Q: What are the two sequences?

A: The target, from Peptoniphilus RNA polymerase factor sigma-70, is: MDNQDLIERLKNKDEDALYIFIEDYGKILKGVISKTLWKYPNLWDEAMNDALLSIWQNIQYFDPSRSTFKNWCALVAKYRAIDILRKEIKFESLRLDEDSKNHRFRFIFKFRNRRSPFAFK

The starting design, a 69-residue minibinder, is: MKEEVKKELRKQFKEAREIAKDYGEEVLVKMLSLYDKMISLIDKESPSTVLSKAKNELNKLIEKVKEEQ

Co-folded model of the target and the binder:
Amino acid sequence: MDNQDLIERLKNKDEDALYIFIEDYGKILKGVISKTLWKYPNLWDEAMNDALLSIWQNIQYFDPSRSTFKNWCALVAKYRAIDILRKEIKFESLRLDEDSKNHRFRFIFKFRNRRSPFAFK
Amino acid sequence: MKEEVKKELRKQFKEAREIAKDYGEEVLVKMLSLYDKMISLIDKESPSTVLSKAKNELNKLIEKVKEEQ
């Protein structure tokens, strides 16, 4: 009941609802982010910002027939953290290859693809 | 006591949001991430310390956003 009210307020872009969302879901998001980015605690804030923005912008696509809101938010946070992890690993690889002048082509296999099962478009 | 501190924090953050309203949703989520950090301090710090730190951090955030514009 209270979750449905919160979701509807977020869909209507009621910014006051975001504070309630953080109070109720902040720990869940931080838990997912810290597990995914355990090697890079300096990236947790970026991942949290990305997760919050993605939830805020994409809540219209949340489908309660496919998952709970809690699980949807957790998966959004996980995918945002994975994207950040992939970028960090790629940048580390590029720094290590800098001195070698390696000309091997690195294909970006669309690692930033937004084909989450809970994200549309 | 925790609920009164949260209420005052939300008031501070809403006032700061109005000042930064024109700077977009990226600023909004940075403010919300800061809010999460402040509510995590409620169990560790006095109410006056939490509220003072929140005000200082919000002012810093707003100043950085204004400088980037």
């Amino acid at each position: 009941m209270d979750n449905q009210d919160l979701i509807e307020r977020l869909k209507n872009k009621d910014e006051d609802a975001l504070y309630i969302f953080i109070e109720d879901y902040g720990k869940i998001l931080k838990g997912v982010i810290s597990k995914t980015l355990w090697k890079y605690p300096n990236l947790w804030d970026e991942a949290m910002n990305d997760a919050l923005l993605s939830i805020w912008q994409n809540i219209q696509y949340f489908d309660p027939s496919r998952s709970t809101f809690k699980n949807w938010c957790a998966l959004v946070a996980k995918y945002r953290a994975i994207d950040i992890l992939r970028k960090e690993i790629k940048f580390e690889s590029l720094r290590l290859d800098e001195d070698s002048k390696n000309h091997r082509f690195r294909f970006i296999f669309k690692f930033r693809n937004r084909r989450s099962p809970f994200a549309f478009k | 006591m925790k609920e009164e501190v949260k209420k005052e924090l939300r008031k501070q953050f809403k006032e700061a949001r109005e000042i930064a309203k024109d700077y977009g949703e990226e600023v909004l989520v940075k403010m919300l991430s800061l809010y999460d950090k402040m509510i995590s301090l409620i169990d560790k710090e006095s109410p006056s310390t939490v509220l003072s730190k929140a005000k200082n951090e919000l002012n810093k955030l707003i100043e950085k956003v204004k400088e980037e514009q």

Q: Where do they meet?

A: The binder's first two helices lie against a helical surface of the target, where Leu18, Tyr19, Ile22, Leu52, Leu53 and Trp56 sit among polar residues such as Glu15, Glu23, Lys30, Asp45 and Asn49. Every structure and outcome here is computed, with nothing measured.

Q: What happens when the binder takes Arg17Lys in helix 1 and Glu25Asp in helix 2?

A: The candidate scores below its parent, the starting design. Lys17 still touches the target's Glu15, but the salt bridge moves to Asp16, against which binder Lys14 stops packing. The shorter Asp25 keeps a hydrogen bond to target Trp56 and loses the one to Gln57. Either change could be responsible.

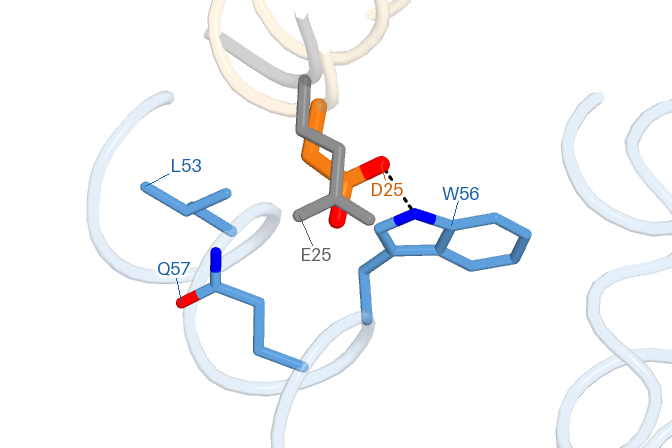
Glu25Asp beside the target's Leu53, Trp56 and Gln57, with the old side chain gray, the new one orange and target residues blue. These views use one predicted model apiece and draw its polar contacts as dashes; the text counts only contacts that most of the models share.

Q: And Tyr35Leu, in helix 2?

A: Predicted binding is much weaker. Tyr35 packs against the target's Tyr19, Ile22 and Glu23, and hydrogen-bonds to Glu23. Leucine reaches only Tyr19 and the pose shifts, suggesting that the ring helps seat the helix.

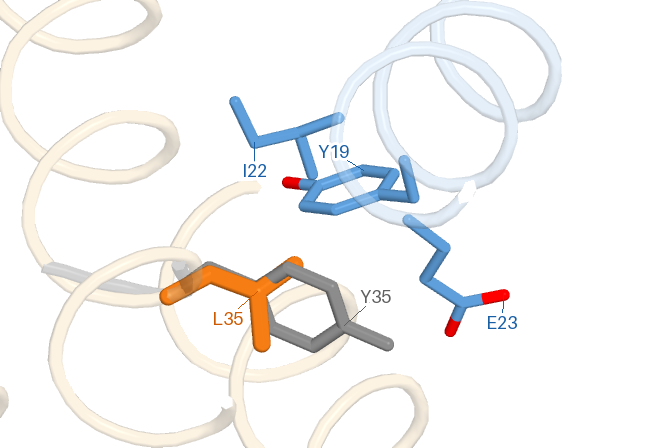
Tyr35Leu with target Tyr19, Ile22 and Glu23.

Q: How do Phe13Leu and Arg17Gln fare in helix 1?

A: They come out far behind in the prediction. Leu13 still meets the target's Tyr19, while neutral Gln17 replaces the Glu15 salt bridge with hydrogen bonds to Glu15 and Tyr19. The missing ring, the missing charge or both may matter.

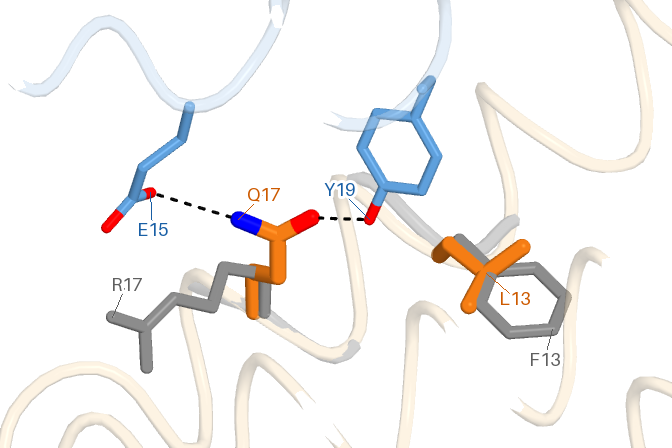
Arg17Gln and Phe13Leu near target Glu15 and Tyr19, with the old binder overlaid on the new pose.

Q: What about Tyr35Phe?

A: It is predicted to diminish binding, though less than leucine does. The ring keeps all of tyrosine's packing partners but has no hydroxyl for the target's Glu23. Ring and hydrogen bond both appear to contribute.

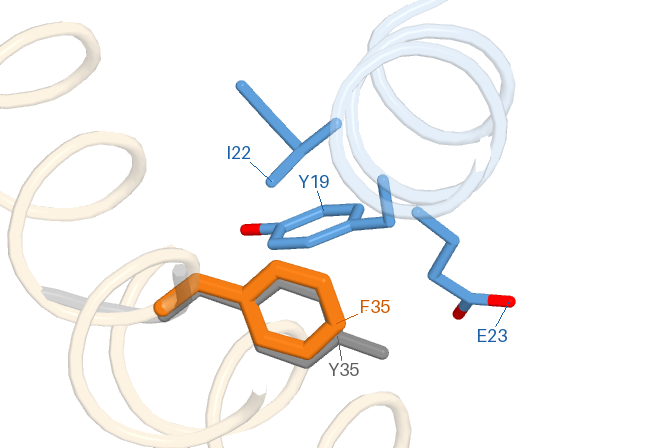
Tyr35Phe against target Tyr19, Ile22 and Glu23.

Q: Suppose Phe13Tyr comes with Glu25Lys?

A: Predicted binding is sharply reduced. Tyr13 packs on the target's Tyr19 as before, and binder Asp36 gains contact with target Met48. Lys25, however, only grazes Leu53, Trp56 and Gln57. Losing glutamate's hydrogen bonds there is a plausible cause, though the change is not isolated.

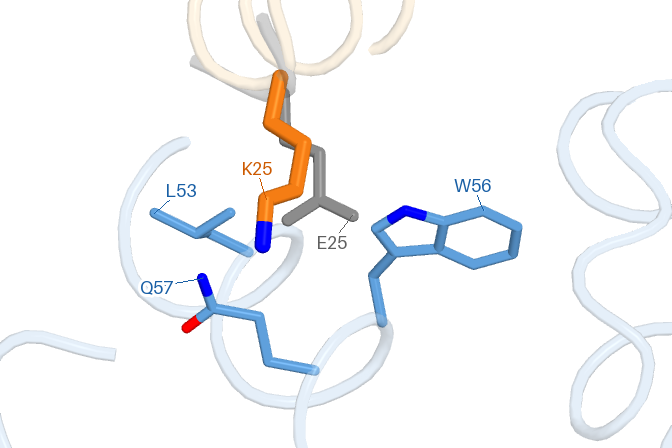
Glu25Lys near target Leu53, Trp56 and Gln57.

Q: And Lys6Leu, in helix 1, with Glu25Asp?

A: This candidate scores above the parent and replaces it. Lys6 hardly reaches the target's Glu23, whereas Leu6 packs against it, probably along its carbon stem. Asp25 holds Trp56 without Gln57, and binder Ile39 gains packing on target Ile22. Since Glu25Asp also appears in a candidate that falls behind, Leu6 is a tempting explanation, but neither change is tried alone.

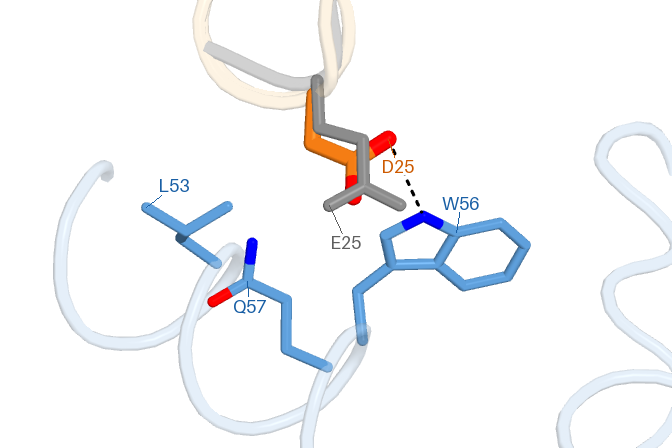
Glu25Asp alongside target Leu53, Trp56 and Gln57.

Q: What do Arg10Gln, in helix 1, and Ser33Pro, in helix 2, do?

A: Predicted binding is far weaker, and the binder cannot be placed reliably. In the parent, Arg10 packs on the target's Tyr19 and pairs with Glu23, while Ser33 hydrogen-bonds to Asn49. Glutamine lacks the charge and proline tends to disrupt helices, so either could contribute.

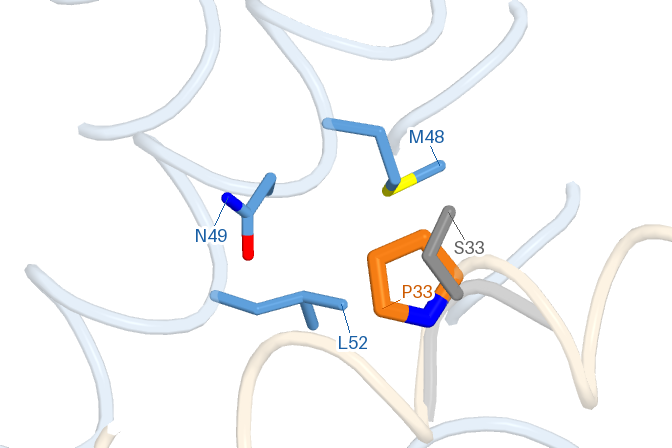
Ser33Pro with target Met48, Asn49 and Leu52.

Q: What about Leu32Asn and Ser40Gln, both in helix 2?

A: The pair scores far below the parent, with no dependable binding arrangement. Leu32 ordinarily rests on the target's Leu18, Tyr19 and Ile22, and Ser40 hydrogen-bonds to its Lys30. Polar asparagine probably suits that hydrophobic patch poorly, though Gln40 may share the blame.

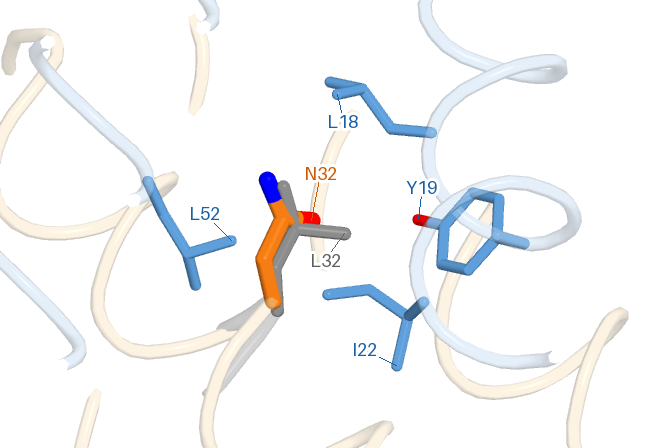
Leu32Asn overlaid on the earlier design's pose, near target Leu18, Tyr19, Ile22 and Leu52.

Q: How does Asp25Tyr fare?

A: It is predicted to diminish binding greatly. Tyrosine packs against the target's Trp56 but gives up aspartate's hydrogen bond. Extra aromatic surface seems a poor substitute for a compact acid here.

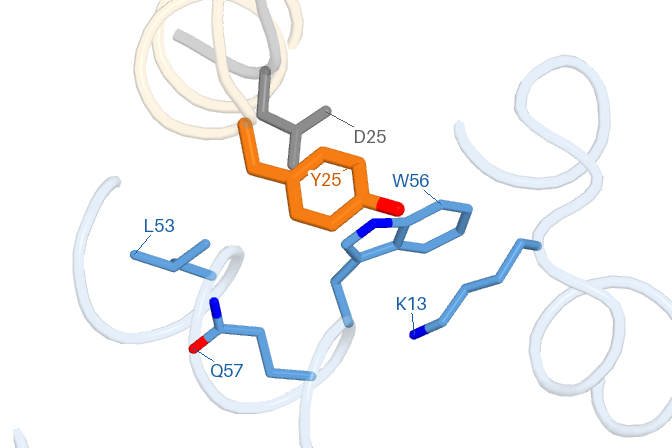
Asp25Tyr among target Lys13, Leu53, Trp56 and Gln57.

Q: And Ser33Val together with Tyr35Phe?

A: They come out well behind in the prediction. Val33 packs on the target's Met48 and Asn49, but the hydrogen bonds to Asn49 and, from position 35, to Glu23 disappear. Binder Arg10 and Lys14 also lose packing around target Tyr19 and Asp16. The drop exceeds that of Tyr35Phe alone on the earlier parent, hinting that valine adds a cost.

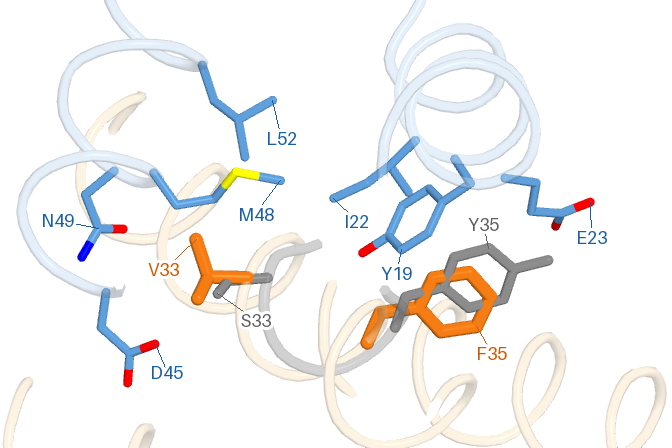
Tyr35Phe and Ser33Val with target Tyr19, Ile22, Glu23, Asp45, Met48, Asn49 and Leu52.

Q: What of Leu28Phe and Ser33Gly in helix 2?

A: Predicted binding is reduced. Phe28 meets the same target residues as leucine: Glu15, Leu18 and Trp56. Gly33 cannot keep the Asn49 hydrogen bond and may loosen the helix. Packing also lapses between binder Arg10 and target Tyr19, and between binder Val29 and target Leu52.

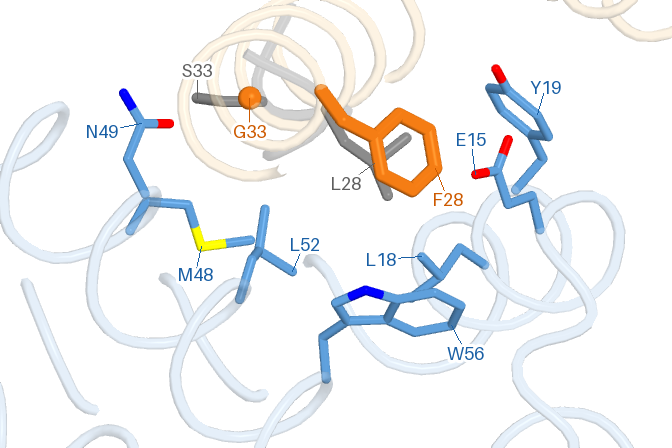
Leu28Phe and Ser33Gly with target Glu15, Leu18, Tyr19, Met48, Asn49, Leu52 and Trp56.

Q: And Asp25Asn with Lys30Asn, also in the binder's helix 2?

A: The candidate scores below the parent. Asn25 keeps the hydrogen bond to the target's Trp56 but loses its packing there. Asn30 hydrogen-bonds to target Asn49, which lysine only brushes. Hydrogen bonding alone therefore seems insufficient, and the charge at 25 may matter.

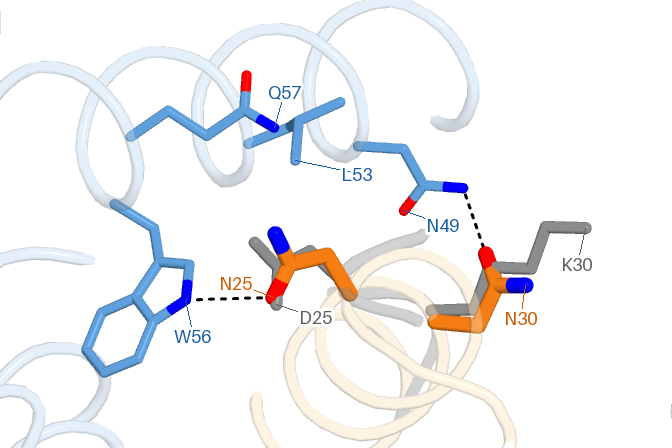
Asp25Asn and Lys30Asn near target Asn49, Leu53, Trp56 and Gln57.

Q: What does Ser33Asn do?

A: It is predicted to boost binding, and this candidate becomes the parent. Asparagine preserves serine's hydrogen bond to the target's Asn49 and also packs on Met48. It apparently supplies both the polarity valine lacks and the reach serine lacks.

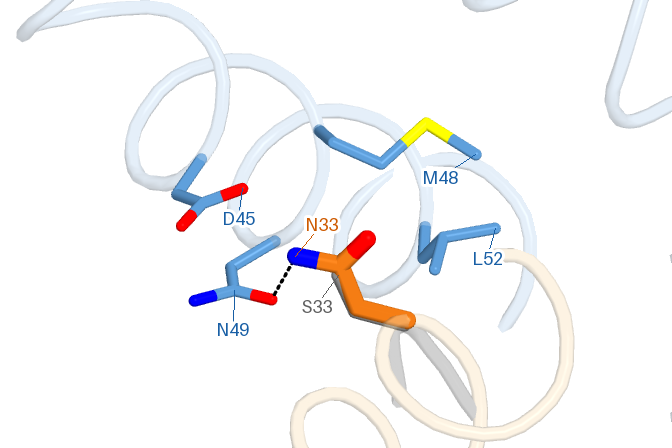
Ser33Asn beside target Asp45, Met48, Asn49 and Leu52.

Q: How about Met1Asn, at the binder's N-terminus, and Met38Ala, in helix 2?

A: Predicted binding is improved, and both changes carry forward. Neither position touches the target consistently, before or after, so the contacts do not explain the gain.

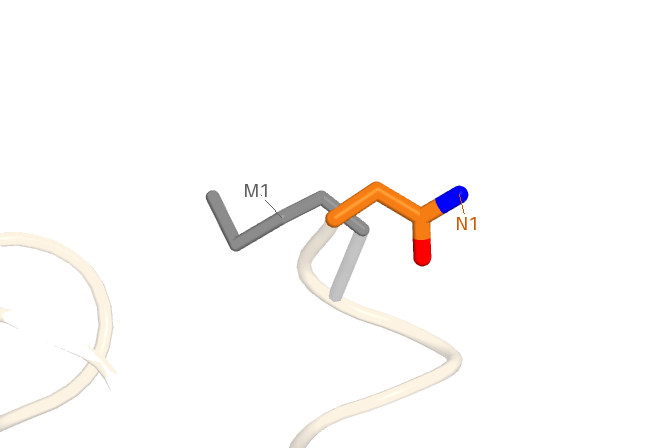
Met1Asn, with no target residue close enough to show.

Q: What happens with Asp25Leu and Lys37Glu in helix 2?

A: Predicted binding is much weaker. In this parent, Asp25 hydrogen-bonds to the target's Trp56 and Gln57, whereas leucine only packs on Leu53 and Trp56. Glu37 turns a salt bridge with target Asp45 into a probable repulsion, and binder Ser40 loses its bond to target Lys30. Both changes look costly, but their shares are unknown.

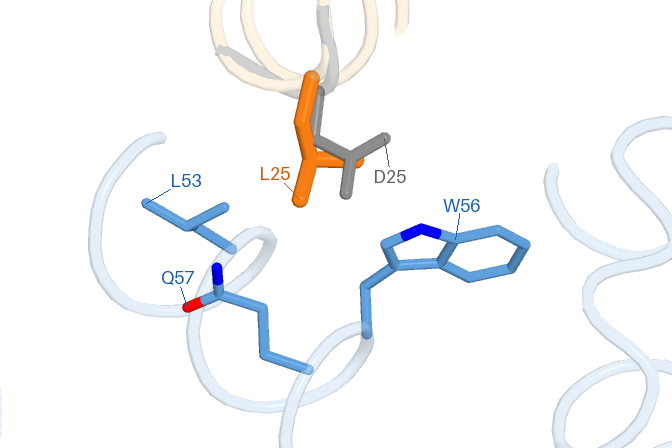
Asp25Leu near target Leu53, Trp56 and Gln57, with the old binder superimposed on the new pose.

Q: And Arg17Asn?

A: It comes out behind in the prediction. The salt bridge to the target's Glu15 becomes a neutral hydrogen bond. Binder Arg10 and Lys14 stop packing on target Tyr19, and Asn33 loses a hydrogen bond it makes to target Asp45. Arginine's reach and charge may help position the whole binder.

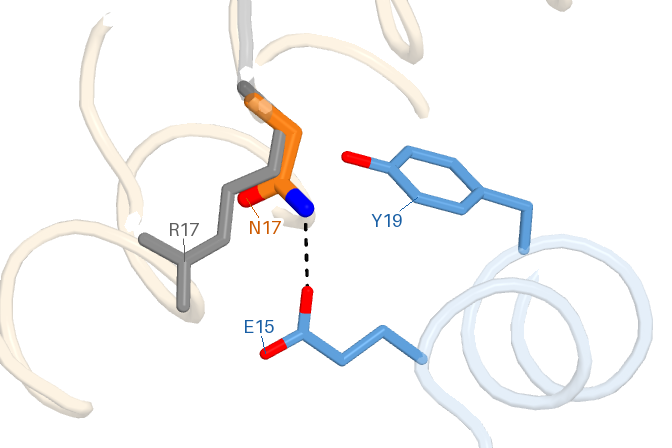
Arg17Asn with target Glu15 and Tyr19.

Q: What about Arg10Leu?

A: It scores far below the parent, and the modelled placement is uncertain. Arginine lies along the target's Tyr19 and forms a salt bridge with Glu23. Leucine is shorter, branched and uncharged, and this candidate cannot tell those differences apart.

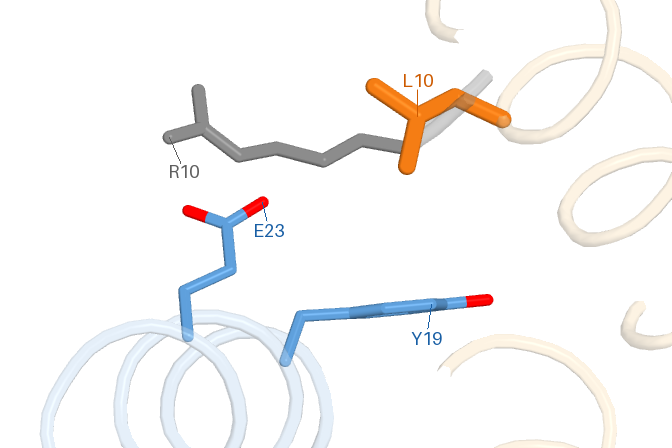
Arg10Leu near target Tyr19 and Glu23.

Q: And Arg10Met with Val29Ala, in helix 2?

A: Predicted binding is essentially unchanged, so the parent stays. Met10 keeps the packing on the target's Tyr19 without the salt bridge. Ala29 retains Leu52 and Leu53 but loses Asn49, and binder Ile39 slips off target Ile22. Unless alanine compensates, a flexible chain that reaches Tyr19 may matter more than charge at position 10.

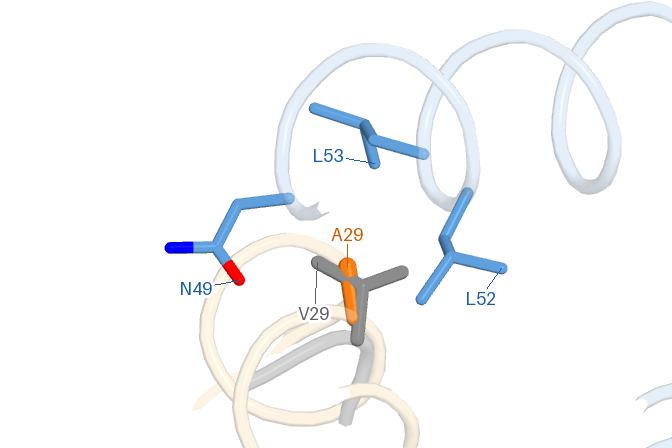
Val29Ala beside target Asn49, Leu52 and Leu53.

Q: Which design is best overall?

A: The one carrying Met1Asn, Lys6Leu, Glu25Asp, Ser33Asn and Met38Ala. Its predicted binding is far stronger than the starting design's, with a confidently modelled interface. Its sequence is: NKEEVLKELRKQFKEAREIAKDYGDEVLVKMLNLYDKAISLIDKESPSTVLSKAKNELNKLIEKVKEEQ

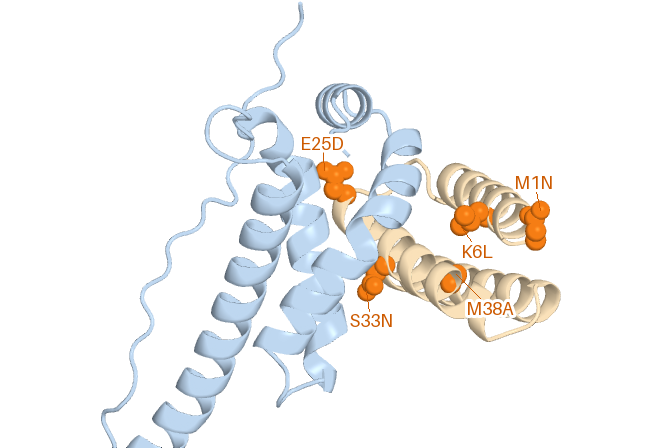
The final complex, with the target pale blue, the binder pale orange and side chains that differ from the start as orange spheres.

Q: What does this target want from a binder?

A: The predictions favor a hydrophobic center, with binder Phe13, Leu28 and Leu32 covering the target's Leu18, Tyr19, Ile22 and Trp56. Position 35 does best as tyrosine, whose ring packs and whose hydroxyl reaches target Glu23. Position 10 seems to need a long, flexible chain against target Tyr19, with Leu6 packing on Glu23 nearby.

Around that center, they favor an acid at 25 for target Trp56 and Gln57, asparagine at 33 for Met48 and Asn49, and arginine at 17 for Glu15. Binder Lys14, Asp36 and Lys37 complement the target's Asp16, Lys30 and Asp45, respectively.

Single changes argue against leucine at 10, leucine or phenylalanine at 35, tyrosine at 25 and asparagine at 17. Paired changes suggest, less firmly, avoiding a polar residue at 32, proline, glycine or valine at 33, lysine or leucine at 25, and an acid at 37.